Designing a minibinder against a Deinococcus JAB domain-containing protein

The site considered here, on a JAB domain-containing protein from Deinococcus, poses a problem of mixed chemistry. A target helix presents nonpolar side chains next to small hydroxyl groups, while nearby loops carry polar and charged residues. Covering a nonpolar surface is generally favorable, but a polar group that loses its water needs a new partner, and a binder has to meet both demands at once. All structures and outcomes below come from computational prediction and assessment of the interface, not from measurement.

Target sequence: MNLELPLPTGGTVTVTAAVLNALWGFVQHQPDATEAGGMLIGHHPEATPGIILDRHTTPQPEDQRSRYRYHRDQAAHQVLLSMQWTLSGHTRTYVGEWHTHPEAVPTPSKLDRRSWKAALRETDFRGPGLVFIIVGTQRTRVWFGQKGQTTFPLLVEMPTGGQHGTQEETSN

Starting minibinder, 70 residues: MSADRIIRLQLGDHTLELTEDQFATLDEAVRGNSRRLVALFLAMLIDEEPSDEDVEAAARQVREVRRRLR

Predicted starting complex, target first:
């Protein structure tokens, strides 16, 4: 089931079930599992302000990953983003960031918040703002960021993995 | 729309027709020396798994076209 969240700016962000299930495939269940992450990709409805978040990138060999840190390689993920842009007829664009945390209920670090501020300041993005998702082992949290704002409202906190064994999706 | 350039690459028996944006995307992968990303994008464009020879030929022809587009 898709996740539909009202935005402070009006309109909604829709996170597709396919994206949520794919991100949940990266949960750090094992003690030595590394953080995963990538770009969030989506499009903007013409009639209303909002975000349809229906694509993402996954960890690439060029990324730097450890148990408590994820650094996305810009060049590799930019090529993946460009593929989505051209194959969608120029409608799918960068709409945010995602990564995993090893703790049960994820809290963005100072580094995470600095990275989110940098993305909002330095990225030429469309629409009302950017979406940030952190996947913990028990809970998944979604934040929204706007250009020029210093705070990131939490849009939702939900169980990681949805319904184990009932809403099961095959991994992509 | 009528002014869009089409760039043609020859990959074995395939004639791959690229818009300028698609060429730029493929060129990004070639410039990054990423055989994996070149192969991935080719597979999406031709809807089948490219051979190692096709990947090599695509990279070579992208470099040749890059020289001539200016």
């Amino acid at each position: 089931m898709n996740l539909e969240l009202p935005l402070p700016t009006g309109g909604t962000v829709t996170v597709t079930a396919a994206v949520l299930n794919a991100l949940w495939g990266f949960v750090q269940h094992q003690p030595d599992a590394t953080e995963a992450g990538g770009m969030l990709i989506g499009h903007h409805p013409e009639a209303t302000p909002g975000i349809i978040l229906d694509r993402h990138t996954t960890p690439q060999p060029e990324d730097q990953r450890s148990r408590y840190r994820y650094h996305r390689d810009q060049a590799a993920h930019q090529v993946l983003l460009s593929m989505q842009w051209t194959l969608s007829g120029h409608t799918r664009t960068y709409v945010g960031e995602w990564h995993t945390h090893p703790e049960a209920v994820p809290t963005p670090s100072k580094l995470d918040r600095r990275s989110w501020k940098a993305a909002l300041r330095e990225t030429d993005f469309r629409g009302p703002g950017l979406v940030f998702i952190i996947v913990g082992t028990q809970r998944t949290r979604v934040w929204f960021g706007q250009k020029g704002q210093t705070t990131f409202p939490l849009l939702v906190e939900m169980p990681t993995g949805g319904q184990h064994g009932t809403q099961e999706e095959t991994s992509n | 729309m009528s002014a869009d350039r089409i760039i043609r690459l020859q990959l074995g028996d395939h004639t791959l027709e690229l818009t300028e944006d698609q060429f730029a995307t493929l060129d990004e992968a070639v410039r990054g020396n990423s055989r994996r990303l070149v192969a991935l994008f080719l597979a999406m464009l031709i809807d089948e798994e490219p051979s190692d020879e096709d990947v090599e030929a695509a990279a070579r022809q992208v470099r040749e076209v890059r020289r001539r587009l200016r």

The starting design meets the target with two helices. On binder helix 1, D21, Q22, T25 and E28 lie along target S82, M83, T86 and H90. On binder helix 2, L37, L40, F41 and M44 cover a largely nonpolar patch that includes target V79, L80, M83 and L87, while binder R36 reaches the target loop from Q60 to E62. Each variant mutates the current lead, meaning the best binder design so far, and is compared with it.

1. D21→E. In the starting design, D21 on binder helix 1 rests against target H90 and forms a hydrogen bond with it. The variant underperforms in silico, so the starting design remains the current lead. No reliable pose emerges for the complex. Glutamate keeps the charge and adds only a methylene group, and without dependable contacts the reason for the loss stays open.

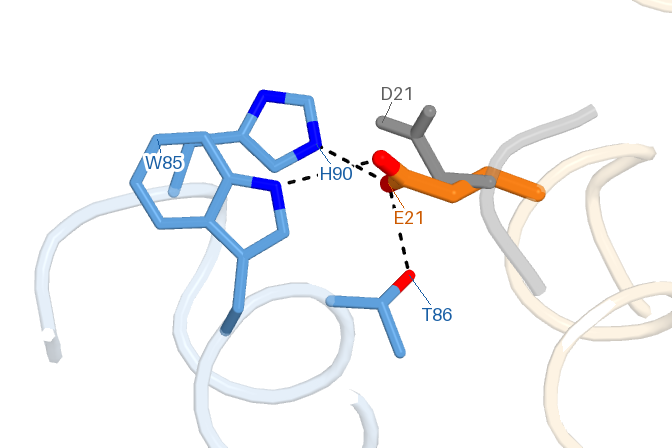
Binder mutation D21→E is shown with target W85, T86 and H90, with the old side chain in gray, the new one in orange and target residues in blue. Here and below, any dashes link polar atoms that lie close in one sampled model; some don't hold up in repeat predictions, and the text doesn't count them.

2. T25→Q. Binder T25, on helix 1, sits against target S82 and M83. The modelled interaction gets stronger, and this variant becomes the current lead. Q25 forms hydrogen bonds with the backbone of target S82 and the side chains of target S82 and T86, while touching target M83 and T86. Its longer reach and its amide, which both donates and accepts hydrogen bonds, probably suit this hydroxyl-bearing stretch. Other contacts shift too: binder Q22 gains a hydrogen bond to the target T86 backbone and contact with target L87, binder L40 replaces L37 against target L80, and binder D21 loses its hold on target H90.

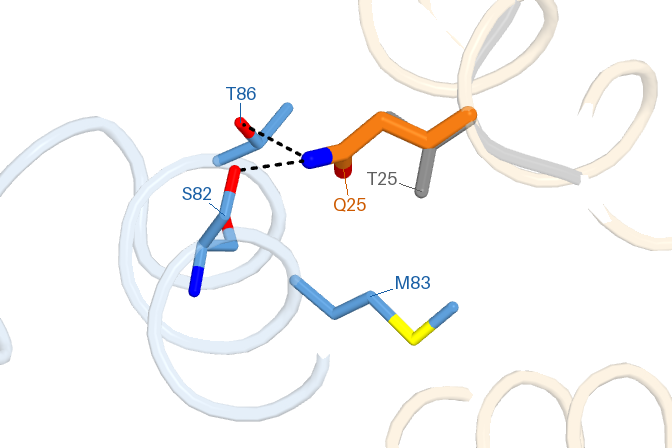
Binder mutation T25→Q is shown with target S82, M83 and T86, with the old binder laid onto the new pose.

3. Q22→E. On binder helix 1, Q22 now bonds to the backbone of target T86 and lies against target T86 and L87. The predicted effect is negative, and Q22 is kept. The variant cannot be placed on the target with confidence. One plausible explanation is that glutamine donates a hydrogen bond to a backbone carbonyl, which a charged glutamate cannot do despite its similar shape.

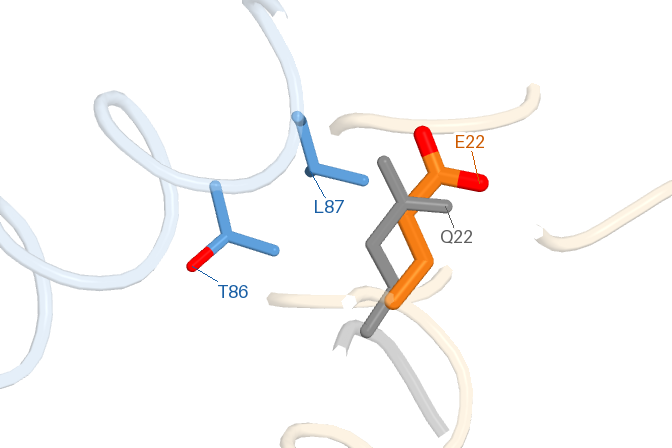
Binder mutation Q22→E appears beside target T86 and L87.

4. D21→E. In the current lead, which carries Q25, binder D21 only grazes target T86. Predicted binding is stronger, and E21 is carried forward. The glutamate settles against target T86 and forms a hydrogen bond with target H90, probably because its extra length spans a gap that aspartate no longer bridges. This same mutation is unfavorable in variant 1, and the two backgrounds differ only at position 25. The value of a substitution can therefore reverse when a residue one helical turn away changes.

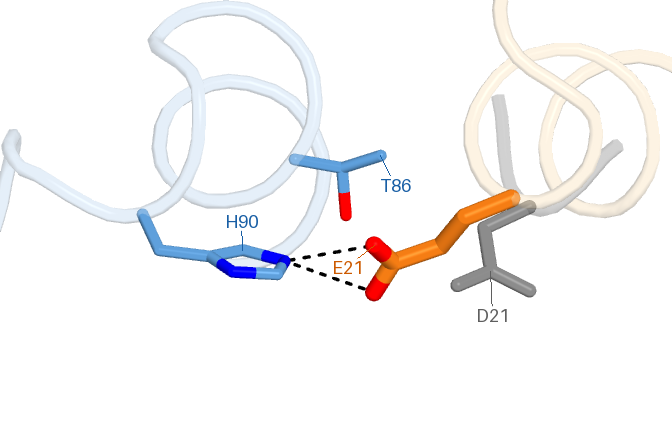
Binder mutation D21→E appears with target T86 and H90.

5. M44→E. Binder M44, on helix 2, nestles among target L80, M83, Q84 and L87. The mutation is predicted to be damaging and is dropped. E44 forms salt bridges with target R55 and R92, makes a hydrogen bond to target Q84, and touches target R55 and L87. Binder L45 also gains contact with target L87. However, position 44 no longer covers target L80 and M83, and binder L40 loses target L80 as well. The new polar contacts apparently fail to repay the lost nonpolar packing and the cost of removing water from a carboxylate.

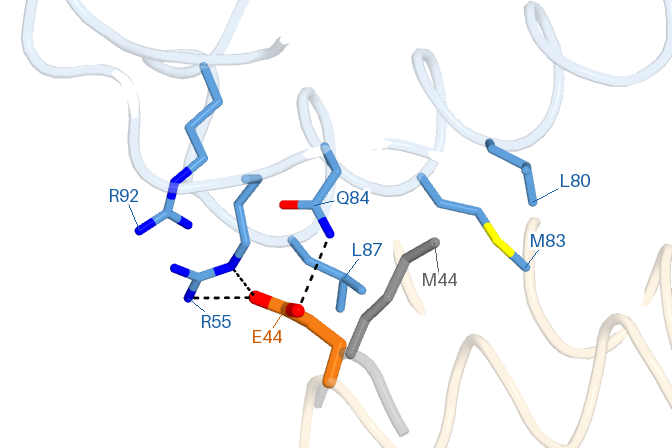
Binder mutation M44→E is drawn among target R55, L80, M83, Q84, L87 and R92.

6. Q22→F. Binder Q22 contacts target T86 and L87 and supplies a hydrogen bond to the T86 backbone. The modelled interaction gets much weaker, and the current lead stands. There is no trustworthy pose to inspect, but a phenyl ring cannot replace the amide's hydrogen bond and may also be too bulky. Together with variant 3, this suggests that the position needs a hydrogen bond donor.

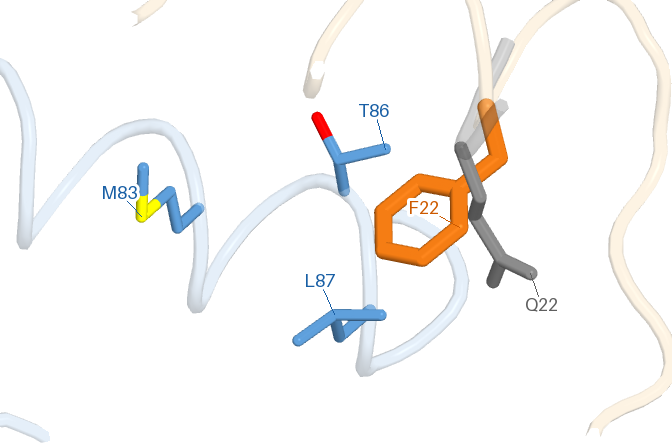
Binder mutation Q22→F is shown with target M83, T86 and L87, with the variant laid onto the earlier design's pose.

7. E21→S/Q25→H. Binder E21 touches target T86 and bonds to target H90, while binder Q25 bonds to target S82 and T86. The pair underperforms by a wide margin in silico, and neither mutation is kept. S21 loses target H90 and only brushes target T86. H25 still lies against target S82, M83 and T86 and bonds to the S82 side chain, but the hydrogen bonds to the S82 backbone and to T86 are gone. Serine is probably too short and histidine too rigid, although their shares of the loss cannot be separated.

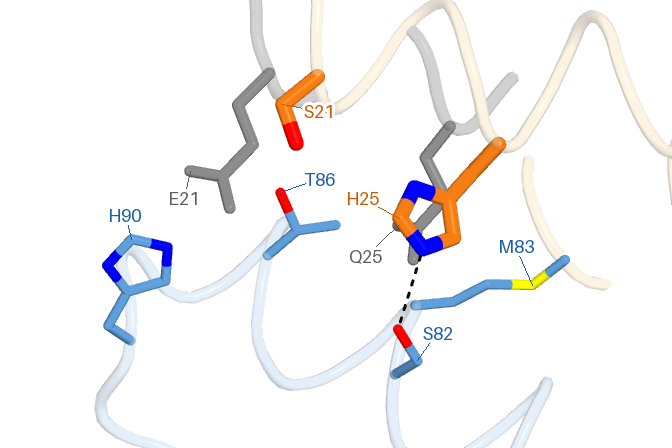
Binder mutations E21→S/Q25→H are drawn with target S82, M83, T86 and H90.

8. L37→R. On binder helix 2, L37 makes a nonpolar contact with target V79. Predicted binding is weaker, so leucine stays. R37 retains the contact with target V79 and adds a salt bridge to target E62, so the contacts alone do not explain the result. A charge may be costly beside the nonpolar patch, particularly when binder R36 already offers a partner for target E62.

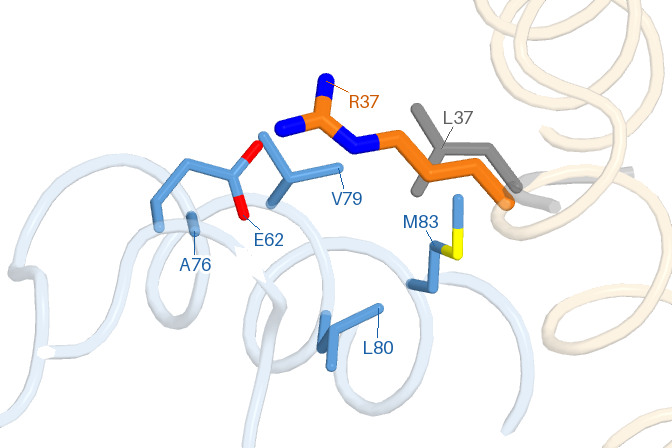
Binder mutation L37→R is shown with target E62, A76, V79, L80 and M83.

9. R36→E. Binder R36, on helix 2, forms a hydrogen bond with target Q60, rests on target P61 and makes a salt bridge with target E62. The predicted effect is strongly negative, and the current lead is unchanged. E36 has no persistent contact with the target. The shorter side chain gives up arginine's interactions with the loop, and its negative charge is probably repelled by target E62.

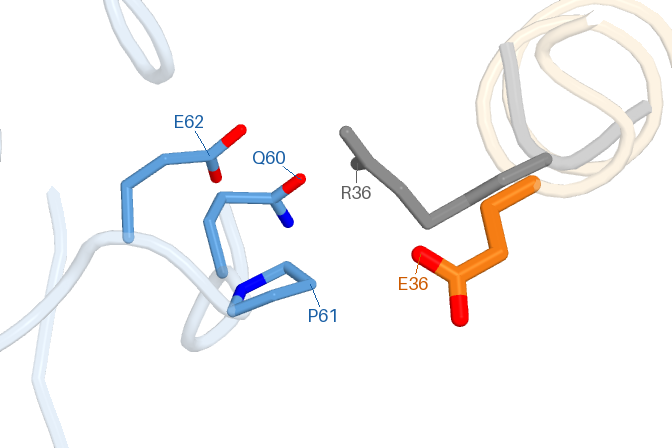
Binder mutation R36→E appears with target Q60, P61 and E62.

10. Q25→E/E28→D. Binder Q25 holds target S82 and T86 through hydrogen bonds, whereas E28, also on binder helix 1, has no consistent target partner in the current lead. Predicted binding is far weaker, and both mutations are discarded. E25 touches target S82 and M83 and bonds to the S82 side chain, but loses the S82 backbone and target T86. D28 likewise finds no consistent partner. Loss of the amide donor at position 25 is the likelier cause, though an effect of aspartate on the binder helix cannot be excluded.

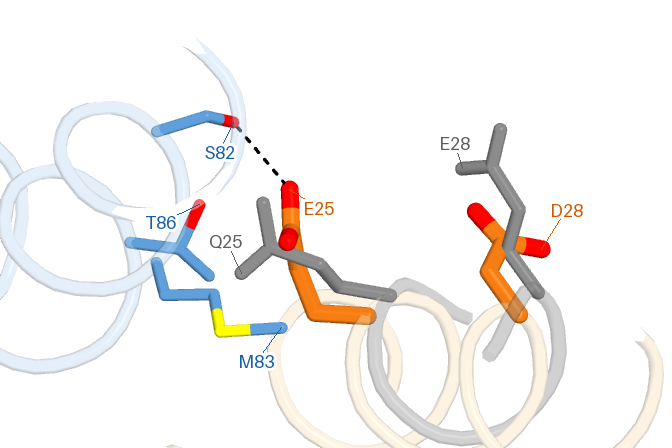
Binder mutations Q25→E/E28→D are shown with target S82, M83 and T86.

11. Q25→D/L45→E. Binder Q25 engages target S82, M83 and T86, while L45 on binder helix 2 only skims target L87. This combination is predicted to be severely damaging and is not retained. Its pose is too uncertain for contacts to be assigned. Aspartate lacks both the reach and the donor group of glutamine, and E45 may bring a charge near nonpolar target L87, so either mutation could contribute.

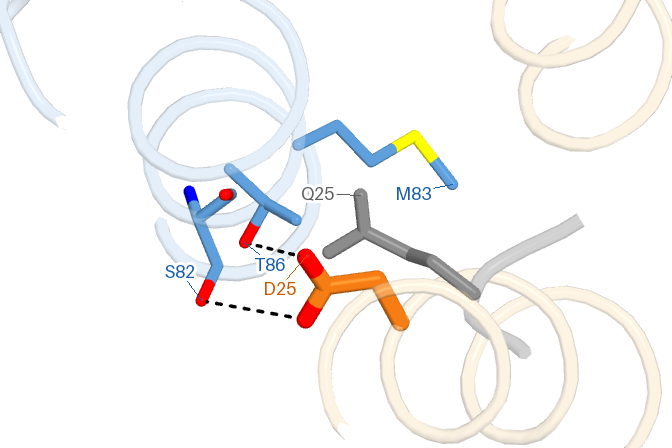
The Q25→D mutation of this binder variant is drawn with target S82, M83 and T86.

12. F41→L/L45→Y. On binder helix 2, F41 covers target M83 and L87, and binder L45 makes marginal contact with that same leucine. The modelled interaction gets far weaker, leaving the current lead in place. The prediction yields no dependable arrangement of the two proteins. Leucine may underfill the space occupied by the phenyl ring, or tyrosine may crowd the edge of the interface, but neither mutation is tested alone.

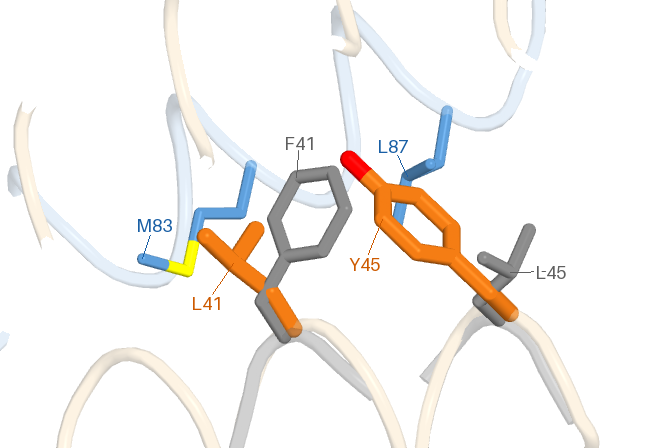
Binder mutations F41→L/L45→Y appear with target M83 and L87, with the variant laid onto the earlier design's pose.

13. E21→S/R36→E. Binder E21 contacts target T86 and H90, and binder R36 engages target Q60, P61 and E62. In silico the variant greatly underperforms the current lead and is set aside. Its placement on the target is uncertain. R36→E causes a large predicted loss by itself in variant 9 and could account for this one, so little can be concluded about serine at position 21.

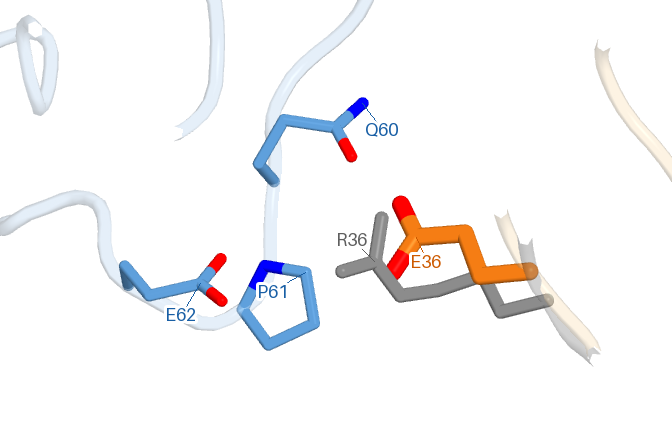
The R36→E mutation of the binder is shown with target Q60, P61 and E62, with the variant laid onto the earlier design's pose.

14. R36→F. Binder R36 lies against target P61 while making polar contacts with target Q60 and E62. Predicted binding is much weaker, and arginine is retained. No convincing pose is found. A phenyl ring could in principle rest on a proline, but it cannot supply the salt bridge or the hydrogen bond. With both glutamate and phenylalanine faring poorly, the target loop appears to prefer a long, positively charged partner at this position.

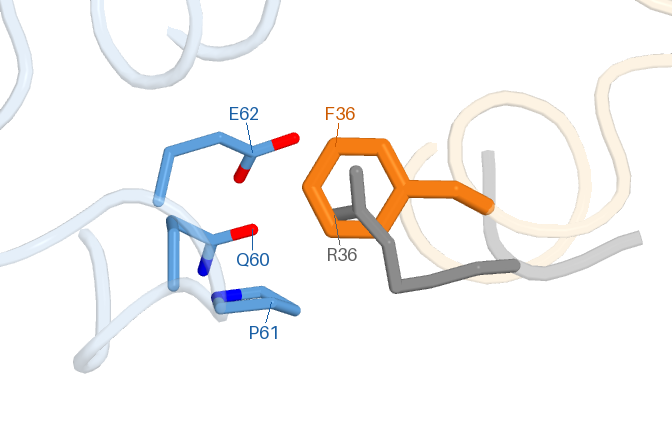
Binder mutation R36→F is drawn beside target Q60, P61 and E62.

15. L40→Q/D47→E. L40 on binder helix 2 touches target L80, while D47, in a binder loop, makes no lasting target contact. The pair is predicted to be advantageous, and the variant becomes the current lead. Q40 keeps the contact with target L80 and gains a hydrogen bond to target Q60, as binder R36 loses its own bond to that residue. E47 forms a salt bridge with target R55. Glutamine plausibly suits the border between nonpolar and polar surface, and glutamate may reach a charge that aspartate cannot. Because the mutations arrive together, neither can be credited alone.

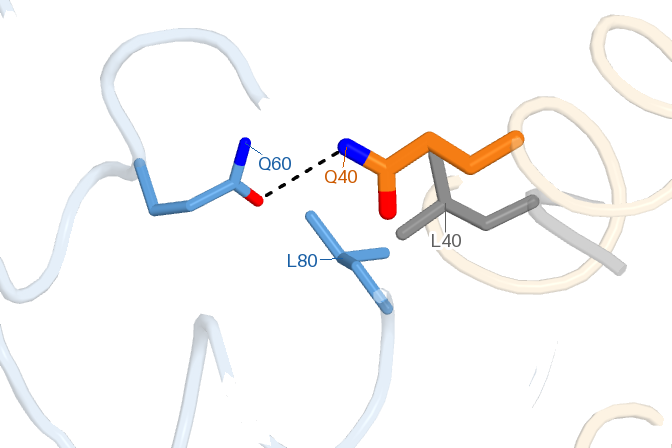
The L40→Q mutation of this binder variant is shown with target Q60 and L80.

The best design overall is variant 15, which carries D21→E/T25→Q/L40→Q/D47→E. It far outperforms the starting design in silico, and its interface is predicted with confidence.

Final sequence: MSADRIIRLQLGDHTLELTEEQFAQLDEAVRGNSRRLVAQFLAMLIEEEPSDEDVEAAARQVREVRRRLR

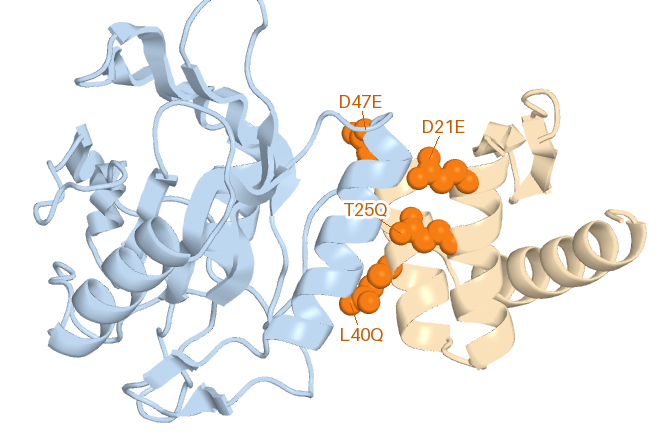
The whole final complex is shown with the target in pale blue, the binder in pale orange and the side chains that differ from the start as orange spheres.

For this target, the predictions favor a nonpolar center surrounded by polar side chains of suitable length. On binder helix 2, L37, F41 and M44 cover target V79, L80, M83 and L87. Hydrophobic residues are favored over the charged ones tried at positions 37 and 44, even when those charges form salt bridges. The case for an aromatic ring at position 41 is less certain because it rests on a double mutation.

On binder helix 1, the predictions favor glutamine at positions 22 and 25, where amides can bond to backbone and hydroxyl groups at target S82 and T86. Once binder Q25 is present, glutamate is favored at position 21 to reach target H90. Elsewhere on the rim, arginine at binder position 36 pairs with target E62, and binder Q40 and E47 are favored as a pair, meeting target Q60 and R55 respectively.

The changes to avoid, according to these predictions, are adding charge to the nonpolar center and placing acidic or aromatic residues at binder positions 22 and 36. Replacing binder Q25 also looks unfavorable, although each variant that does so carries a second mutation.